A surface of exposed backbone, prolines and scattered charges poses a mixed chemical problem: a binder has to cover nonpolar patches while satisfying the polar groups it takes away from water. Here that surface lay largely on loops and helices of a hydrogenase maturation protease from Bacteroidota.

Target sequence: MLSPLSKLLNNPPGEILFVGIGNILRSDDGVGVYISNHIRPSEFISSLTVETSIENYIGKINKSDPGILILIDCVDFGQKPGYIELVPADKLTDLTFHTHNISLKKISELFNMPVLILGIQPVNTSFGEELTPVIKKTASIVLNLINKG

Starting minibinder, 75 residues: MSEAQRASRAEVGLYDLLGIDPREQMKSPVGRRRLVALFRRIMRRNSEAAAEAYFRELGLSPEEVERLKREVLAE

The predicted pose of the binder on its target:
Amino acid sequence: MLSPLSKLLNNPPGEILFVGIGNILRSDDGVGVYISNHIRPSEFISSLTVETSIENYIGKINKSDPGILILIDCVDFGQKPGYIELVPADKLTDLTFHTHNISLKKISELFNMPVLILGIQPVNTSFGEELTPVIKKTASIVLNLINKG
Amino acid sequence: MSEAQRASRAEVGLYDLLGIDPREQMKSPVGRRRLVALFRRIMRRNSEAAAEAYFRELGLSPEEVERLKREVLAE
């Protein structure tokens, strides 16, 4: 599932900007924020944590002009919890997802570079300040891949 | 291979990896805006000629490439 991400990381197309989206007070909905806060910047990798306010960062992101934008967020793929996939933002609605996915697609159209969603299927998004064990494990796998030099 | 050639090839590889057809991108305002930004990045990192060659290799016509260049220069 993460082979496309590995390929990008091994042959970066310019700067890759990871953007952490989510609500840290809603259990697994905080996973994007958790990941972006733990990414180690490098020559071709940077991160930005926007939580629930990505619309406030459109201008800043476009001005910084990364080669590719990877939004990290919870996505309901209709798969088992912990499922993860890297999906072009313009194809989210083709996967028959809930209203949240439609909102991400519309916002993504405001960016001046290709946009991918690194989507993670949650266990739950009820009130809670911690990731579930399954999602914490998934986040660790992603971070090991991104932070491996 | 020069640094410019490596950068251009990396960006070509991205579109192939993502399954994005540049000719389809020319058909929409969002797609065109992104191709203009890509043209500008290649031009700034390499040259105007390198950007033109890159898009010609992607299958854009000379007229389409000139349109992208005009939009970059109008910015």
């Amino acid at each position: 599932m993460l082979s496309p991400l590995s390929k990008l990381l091994n042959n970066p197309p310019g700067e890759i900007l990871f953007v952490g989206i989510g609500n840290i007070l809603r259990s697994d909905d905080g996973v994007g924020v958790y990941i972006s806060n733990h990414i180690r910047p490098s020559e071709f990798i940077s991160s930005l944590t926007v939580e629930t306010s990505i619309e406030n960062y459109i201008g800043k992101i476009n001005k910084s002009d990364p080669g590719i934008l990877i939004l990290i967020d919870c996505v309901d793929f209709g798969q088992k919890p912990g499922y993860i996939e890297l999906v072009p933002a313009d194809k989210l609605t083709d996967l028959t997802f809930h209203t949240h996915n439609i909102s991400l697609k519309k916002i993504s159209e405001l960016f001046n570079m290709p946009v991918l969603i690194l989507g993670i299927q949650p266990v739950n998004t009820s009130f809670g300040e911690e990731l579930t064990p399954v999602i914490k494990k998934t986040a660790s796998i992603v971070l090991n891949l991104i932070n491996k030099g | 291979m020069s640094e410019a050639q490596r950068a251009s090839r990396a960006e070509v590889g991205l579109y192939d990896l993502l399954g994005i057809d540049p000719r389809e991108q020319m058909k929409s305002p969002v797609g065109r805006r992104r191709l203009v930004a890509l043209f500008r990045r290649i031009m700034r990192r390499n040259s105007e000629a390198a950007a033109e060659a890159y898009f010609r290799e992607l299958g854009l016509s000379p007229e389409e490439v000139e349109r992208l260049k005009r939009e970059v220069l109008a910015e």

All structures and judgments about binding below were computed, and none was measured. Each mutant carried substitutions in the binder and was compared with the current lead, initially the starting design.

## L17T/V30P

Binder L17, in helix 1, rested against target K7 and L8, while V30, in helix 3, touched target E109. The predicted effect was negative, and no reliable complex emerged. Threonine offers less nonpolar surface and proline can distort a helix, so either could have been responsible.

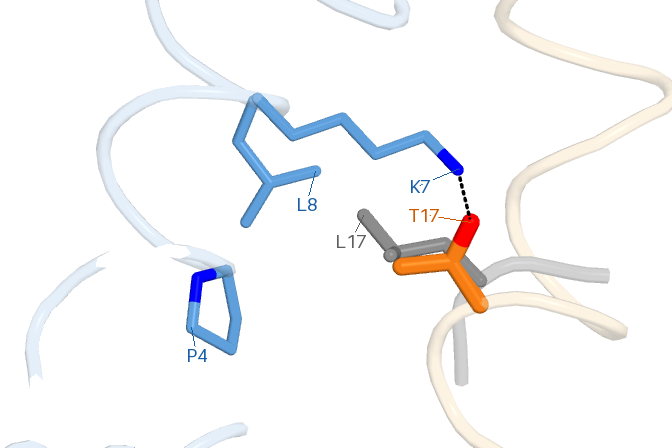
L17T beside target P4, K7 and L8, with the old side chain gray, the new one orange and target residues blue. In every panel, a dashed line is a polar contact in that particular model; some don't hold up in repeat predictions, and the text doesn't count them.

## A10L/R33H

Binder A10 grazed target P13, and R33 hydrogen-bonded to target N112 and the E109 backbone. This pair had a negative predicted effect, leaving the binder's placement uncertain. Histidine may have fallen short of arginine's partners, or leucine may have crowded the proline.

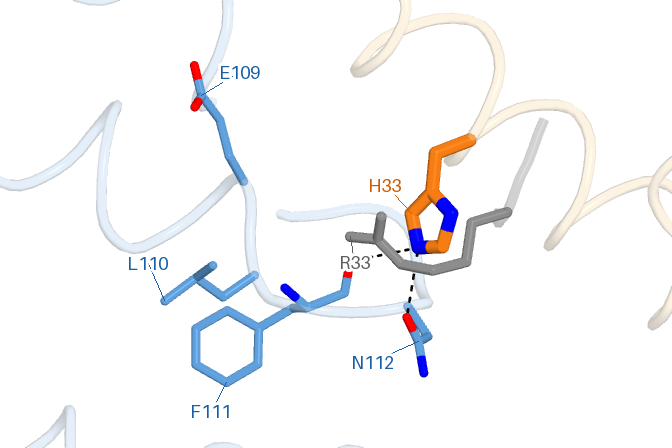
R33H with target residues E109 to N112.

## L14A/R34K

Binder L14 lay against target P13 and I68, and R34 hydrogen-bonded to the target backbone at S108, F111 and M113. The predicted effect was negative, with no dependable binding geometry. Alanine probably gave up packing, and lysine cannot reproduce arginine's planar array of hydrogen-bond donors.

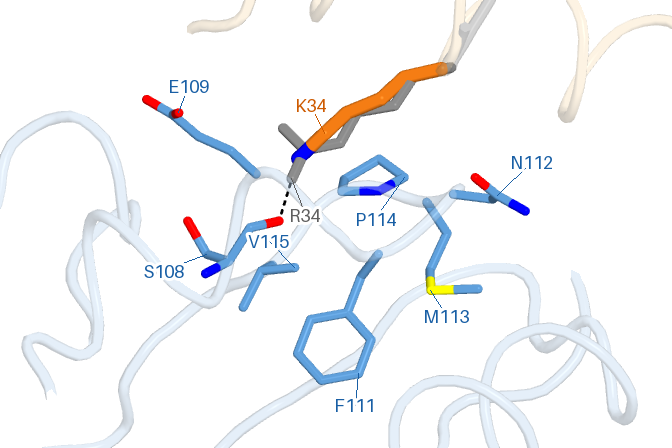
R34K alongside target residues S108 to V115.

## L17F/V72A

Binder L17 contacted target K7 and L8, whereas V72, in helix 5, had no lasting target contact. The predicted effect was positive, and this mutant became the current lead. F17 lay against target P4 and K7, binder A10 settled onto target P13, and A72 stayed off the interface. An aromatic ring plausibly suited the proline ring and lysine's hydrocarbon stem, although V72A may have contributed.

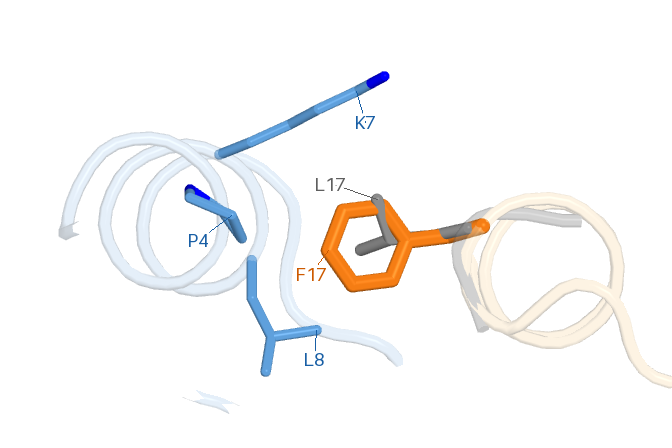
L17F near target P4, K7 and L8.

## F17Q/R41L

Binder F17 covered target P4 and K7, and R41, in helix 3, formed a salt bridge with target D65. Replacing both had a strongly negative predicted effect. The binder could not be placed reliably, perhaps because it had lost both nonpolar cover and a charge pair.

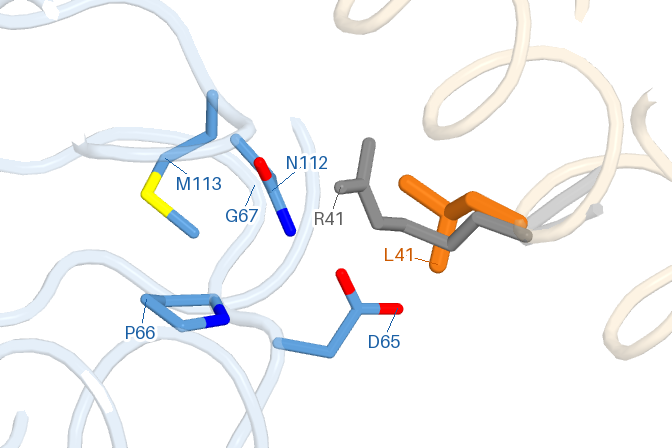
R41L, overlaid on the earlier design's pose, near target D65, P66 and G67.

## R34A

This substitution removed the side chain that bonded to the target backbone at S108, F111 and M113 and leaned on N112 and M113. Even alone, it had a strongly negative predicted effect, and no credible complex remained. The arginine therefore appeared to be an anchor, probably by donating hydrogen bonds to exposed carbonyls.

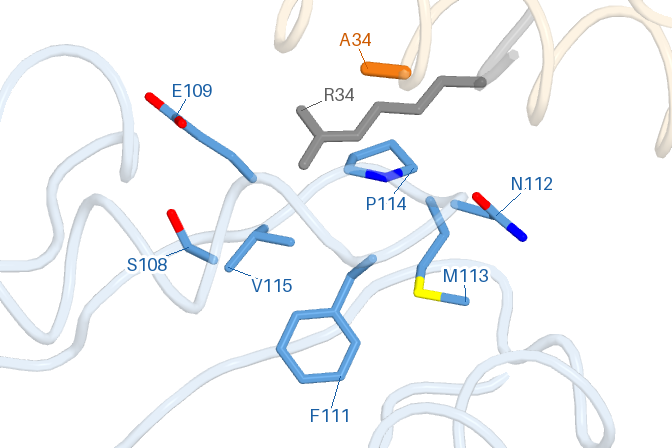
R34A facing target residues S108 to V115.

## L14H/R34N

Binder L14 sat on target P13 and I68, while R34 held the target backbone around F111. The predicted effect was strongly negative, and the binding mode was unresolved. Asparagine can donate hydrogen bonds but likely lacked the reach, and histidine brought polarity to a nonpolar patch.

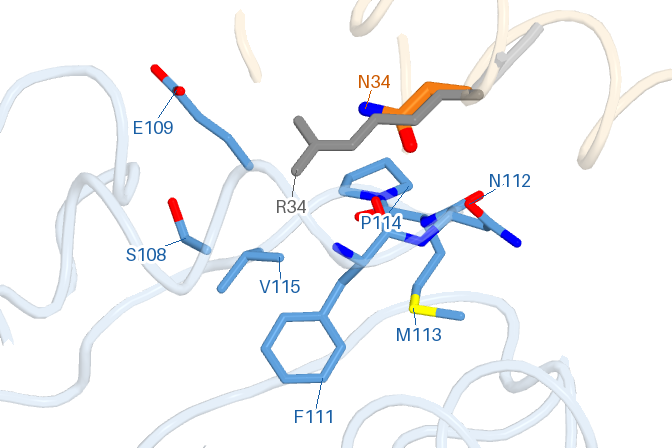
R34N, superimposed on the earlier design's pose, with target S108 to V115.

## E11M/Q25A/R67E

Binder E11 touched target P13, while Q25 in helix 2 and R67 in helix 5 had no persistent target partners. A strongly positive predicted effect made this mutant the current lead. M11 kept the proline contact, and A25 and E67 remained off the interface. Binder R6 gained hydrogen bonds to target N11 and the P12 backbone, and L14 reached target P114, though F17 stopped packing against target K7, and R33 against target N112. Methionine may have suited the nonpolar proline better than glutamate, but it was never tested alone.

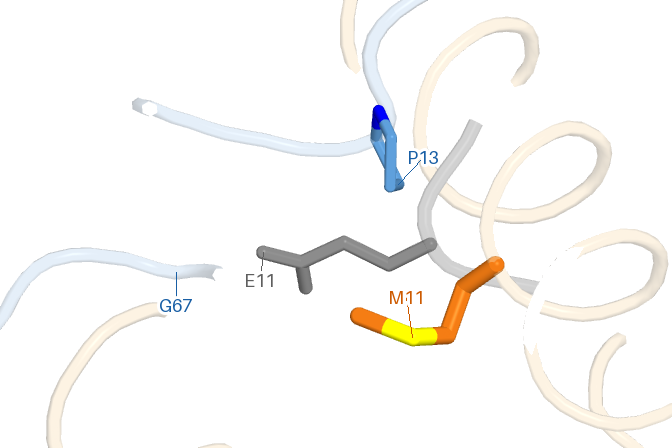
E11M next to target P13 and G67.

## L18W/R33H/R41Q

Binder L18 touched target P88 and L116, R33 bonded to target N112 and the E109 and F111 backbone, and R41 paired with target D65. Together the substitutions gave a strongly negative predicted effect and no trustworthy pose. Tryptophan's bulk or the loss of either arginine could explain it.

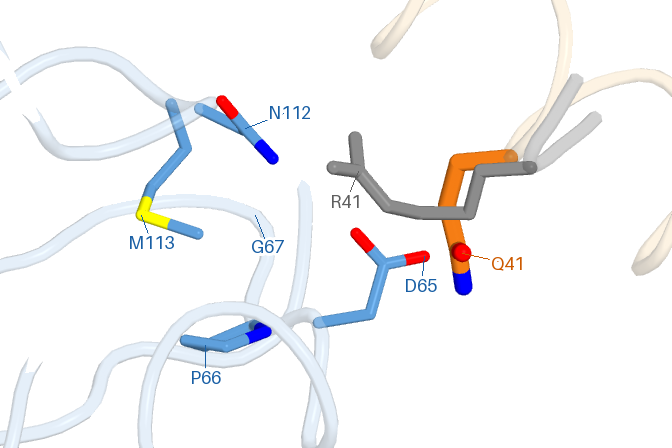
R41Q, placed on the earlier design's pose, near target D65, P66 and N112.

## D16E/K27R

Neither D16 in binder helix 1 nor K27 in helix 2 consistently touched the target. Although both charges were conserved, the predicted effect was negative. The new residues also lacked stable target contacts, so the interface offered no explanation.

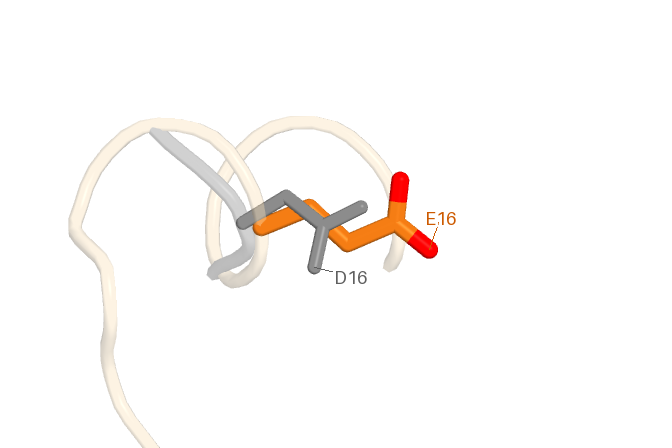
D16E, with no target residue close enough to draw.

## V30A/R34K

Binder V30 leaned on target E109, beside the stretch of backbone held by binder R34. The predicted effect was strongly negative, without a well-defined complex. Lysine's second poor showing suggested that charge alone was insufficient at position 34, though another substitution accompanied it both times.

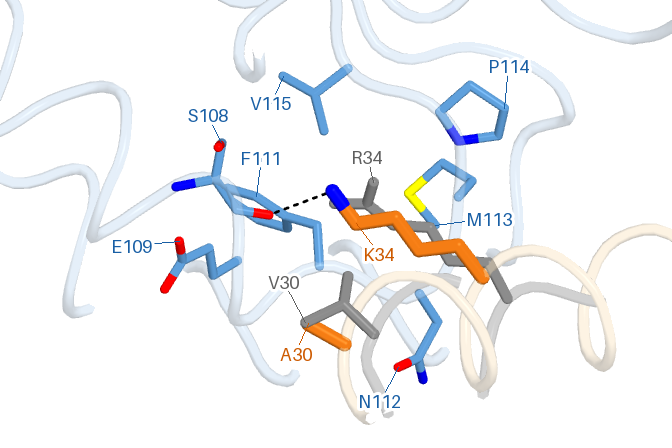
V30A/R34K beside target residues S108 to V115.

## A10F/R34M/R41N

Binder A10 nestled against target N11 and P13, R34 bonded to the target backbone around F111, and R41 engaged target D65. A strongly negative predicted effect followed, and no convincing pose was found. Methionine lacks arginine's donors, asparagine lacks its charge, and phenylalanine may have been too large for position 10.

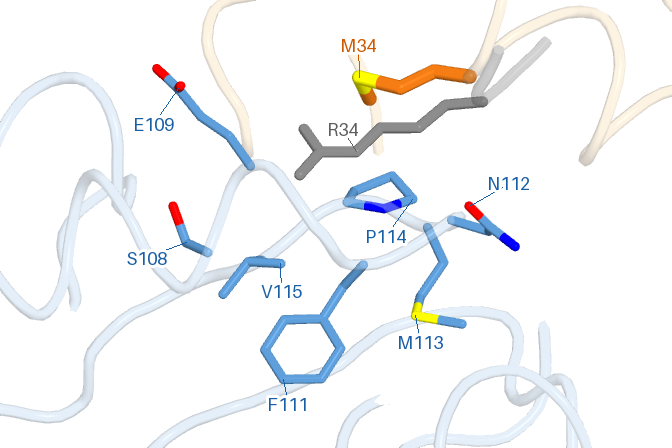
R34M, mapped onto the earlier design's pose, with target S108 to V115.

## V30N/R41L

Binder V30 contacted target E109, and R41 held target D65 by both side chain and backbone. Here the predicted effect was strongly negative, with the binder's position undetermined. Losing the salt bridge was a plausible cause, but a polar residue at position 30 may also have hurt.

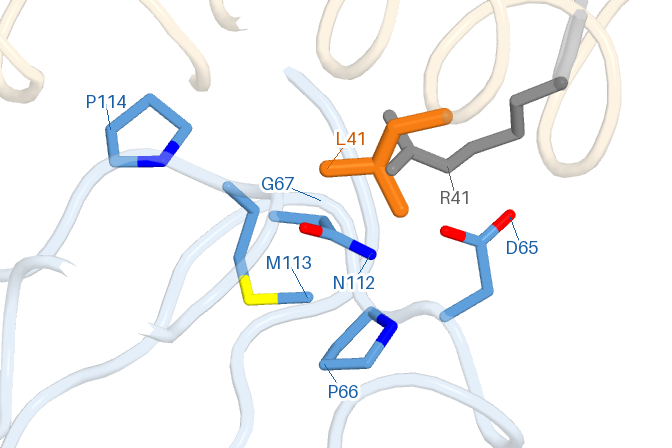
R41L, set on the earlier design's pose, near target D65, G67 and P114.

## Q5E

Q5, early in binder helix 1, made no sustained contact with the target. Making it acidic had a negative predicted effect. E5 found no steady partner either, while binder R45 gained a hydrogen bond to the backbone of target D65. These contacts did not account for the decline.

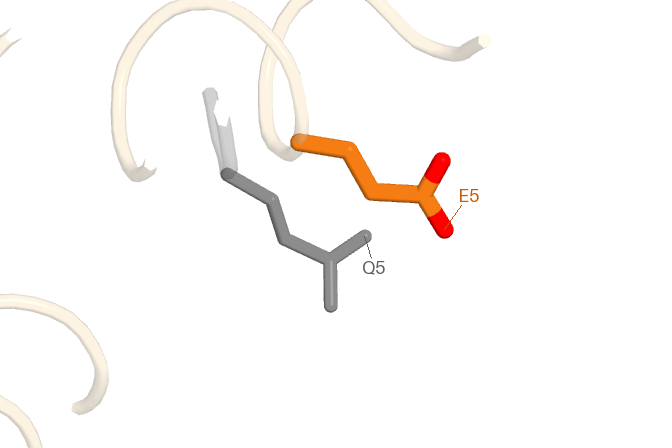
Q5E, with no target residue within drawing distance.

## F55L

F55, in binder helix 4, had no regular target contact. The predicted effect of leucine was positive, and the mutant became the current lead. L55 stayed off the interface, but binder L18, A37 and R41 gained packing against target P114, N112 and G67, respectively. The smaller side chain may have let the binder's helices settle differently.

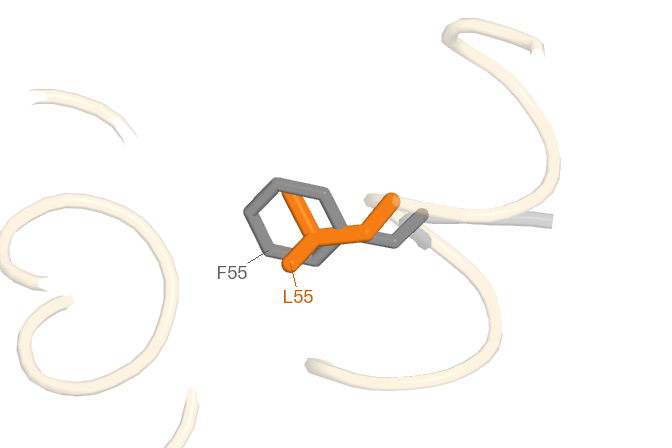
F55L, with no target residue near enough to show.

## A7E/S28T

Binder A7 only brushed target P13, and S28, in a binder loop, had no stable target partner. The predicted effect was positive, so both substitutions joined the current lead. E7 lay against target G14 and F44, while T28 stayed off the interface. Binder E3, R6 and F17 gained packing against target F44, P12 and K7, respectively. A10 lost contact with target N11, and F17 with target L86 and L116. Glutamate's longer side chain may have extended the interface, although its contribution was not separated from that of S28T.

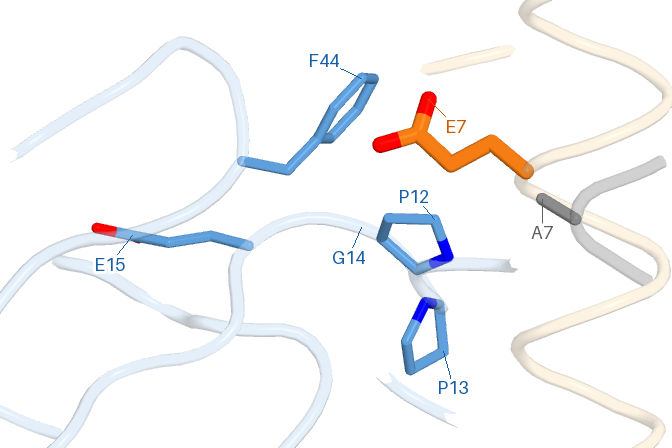
A7E near target P13, G14 and F44.

## The resulting design

The best design overall carried A7E/E11M/L17F/Q25A/S28T/F55L/R67E/V72A. Relative to the start, the combined predicted effect was strongly positive, and the interface was modelled with confidence.

Final sequence: MSEAQRESRAMVGLYDFLGIDPREAMKTPVGRRRLVALFRRIMRRNSEAAAEAYLRELGLSPEEVEELKREALAE

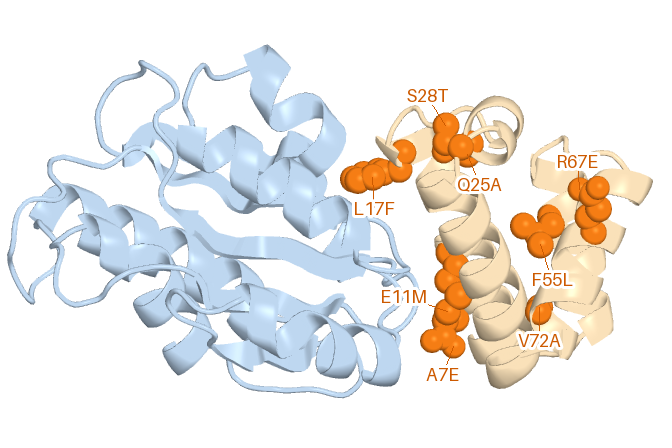
The whole final complex, with the target pale blue, the binder pale orange and side chains that differ from the start as orange spheres.

## What the predictions favored

On binder helix 3, the predictions favored arginines. The clearest case was R34, which bonded to the target backbone at S108, F111 and M113. R33 engaged the same stretch, and R41 paired with target D65, as did binder R44 in the final design. Every mutant lacking R33, R34 or R41 fared worse, though only R34 was replaced alone.

Along binder helix 1, they favored mostly nonpolar cover: small A10 and flexible M11 on target P13, L14 on target P13, I68 and P114, aromatic F17 on target P4, K7 and L8, and L18 on target P114 and L116. At the edge, binder R6 supplied hydrogen bonds, while E3 and E7 reached target F44. Away from the interface, leucine was preferred to phenylalanine at binder position 55.

The predictions argued most against replacing the arginines at binder positions 33, 34 and 41, even with lysine at 34. More tentatively, since these substitutions came in combinations, they disfavored small or polar residues at 14 and 17, bulky ones at 10 and 18, and proline, alanine or asparagine in place of V30.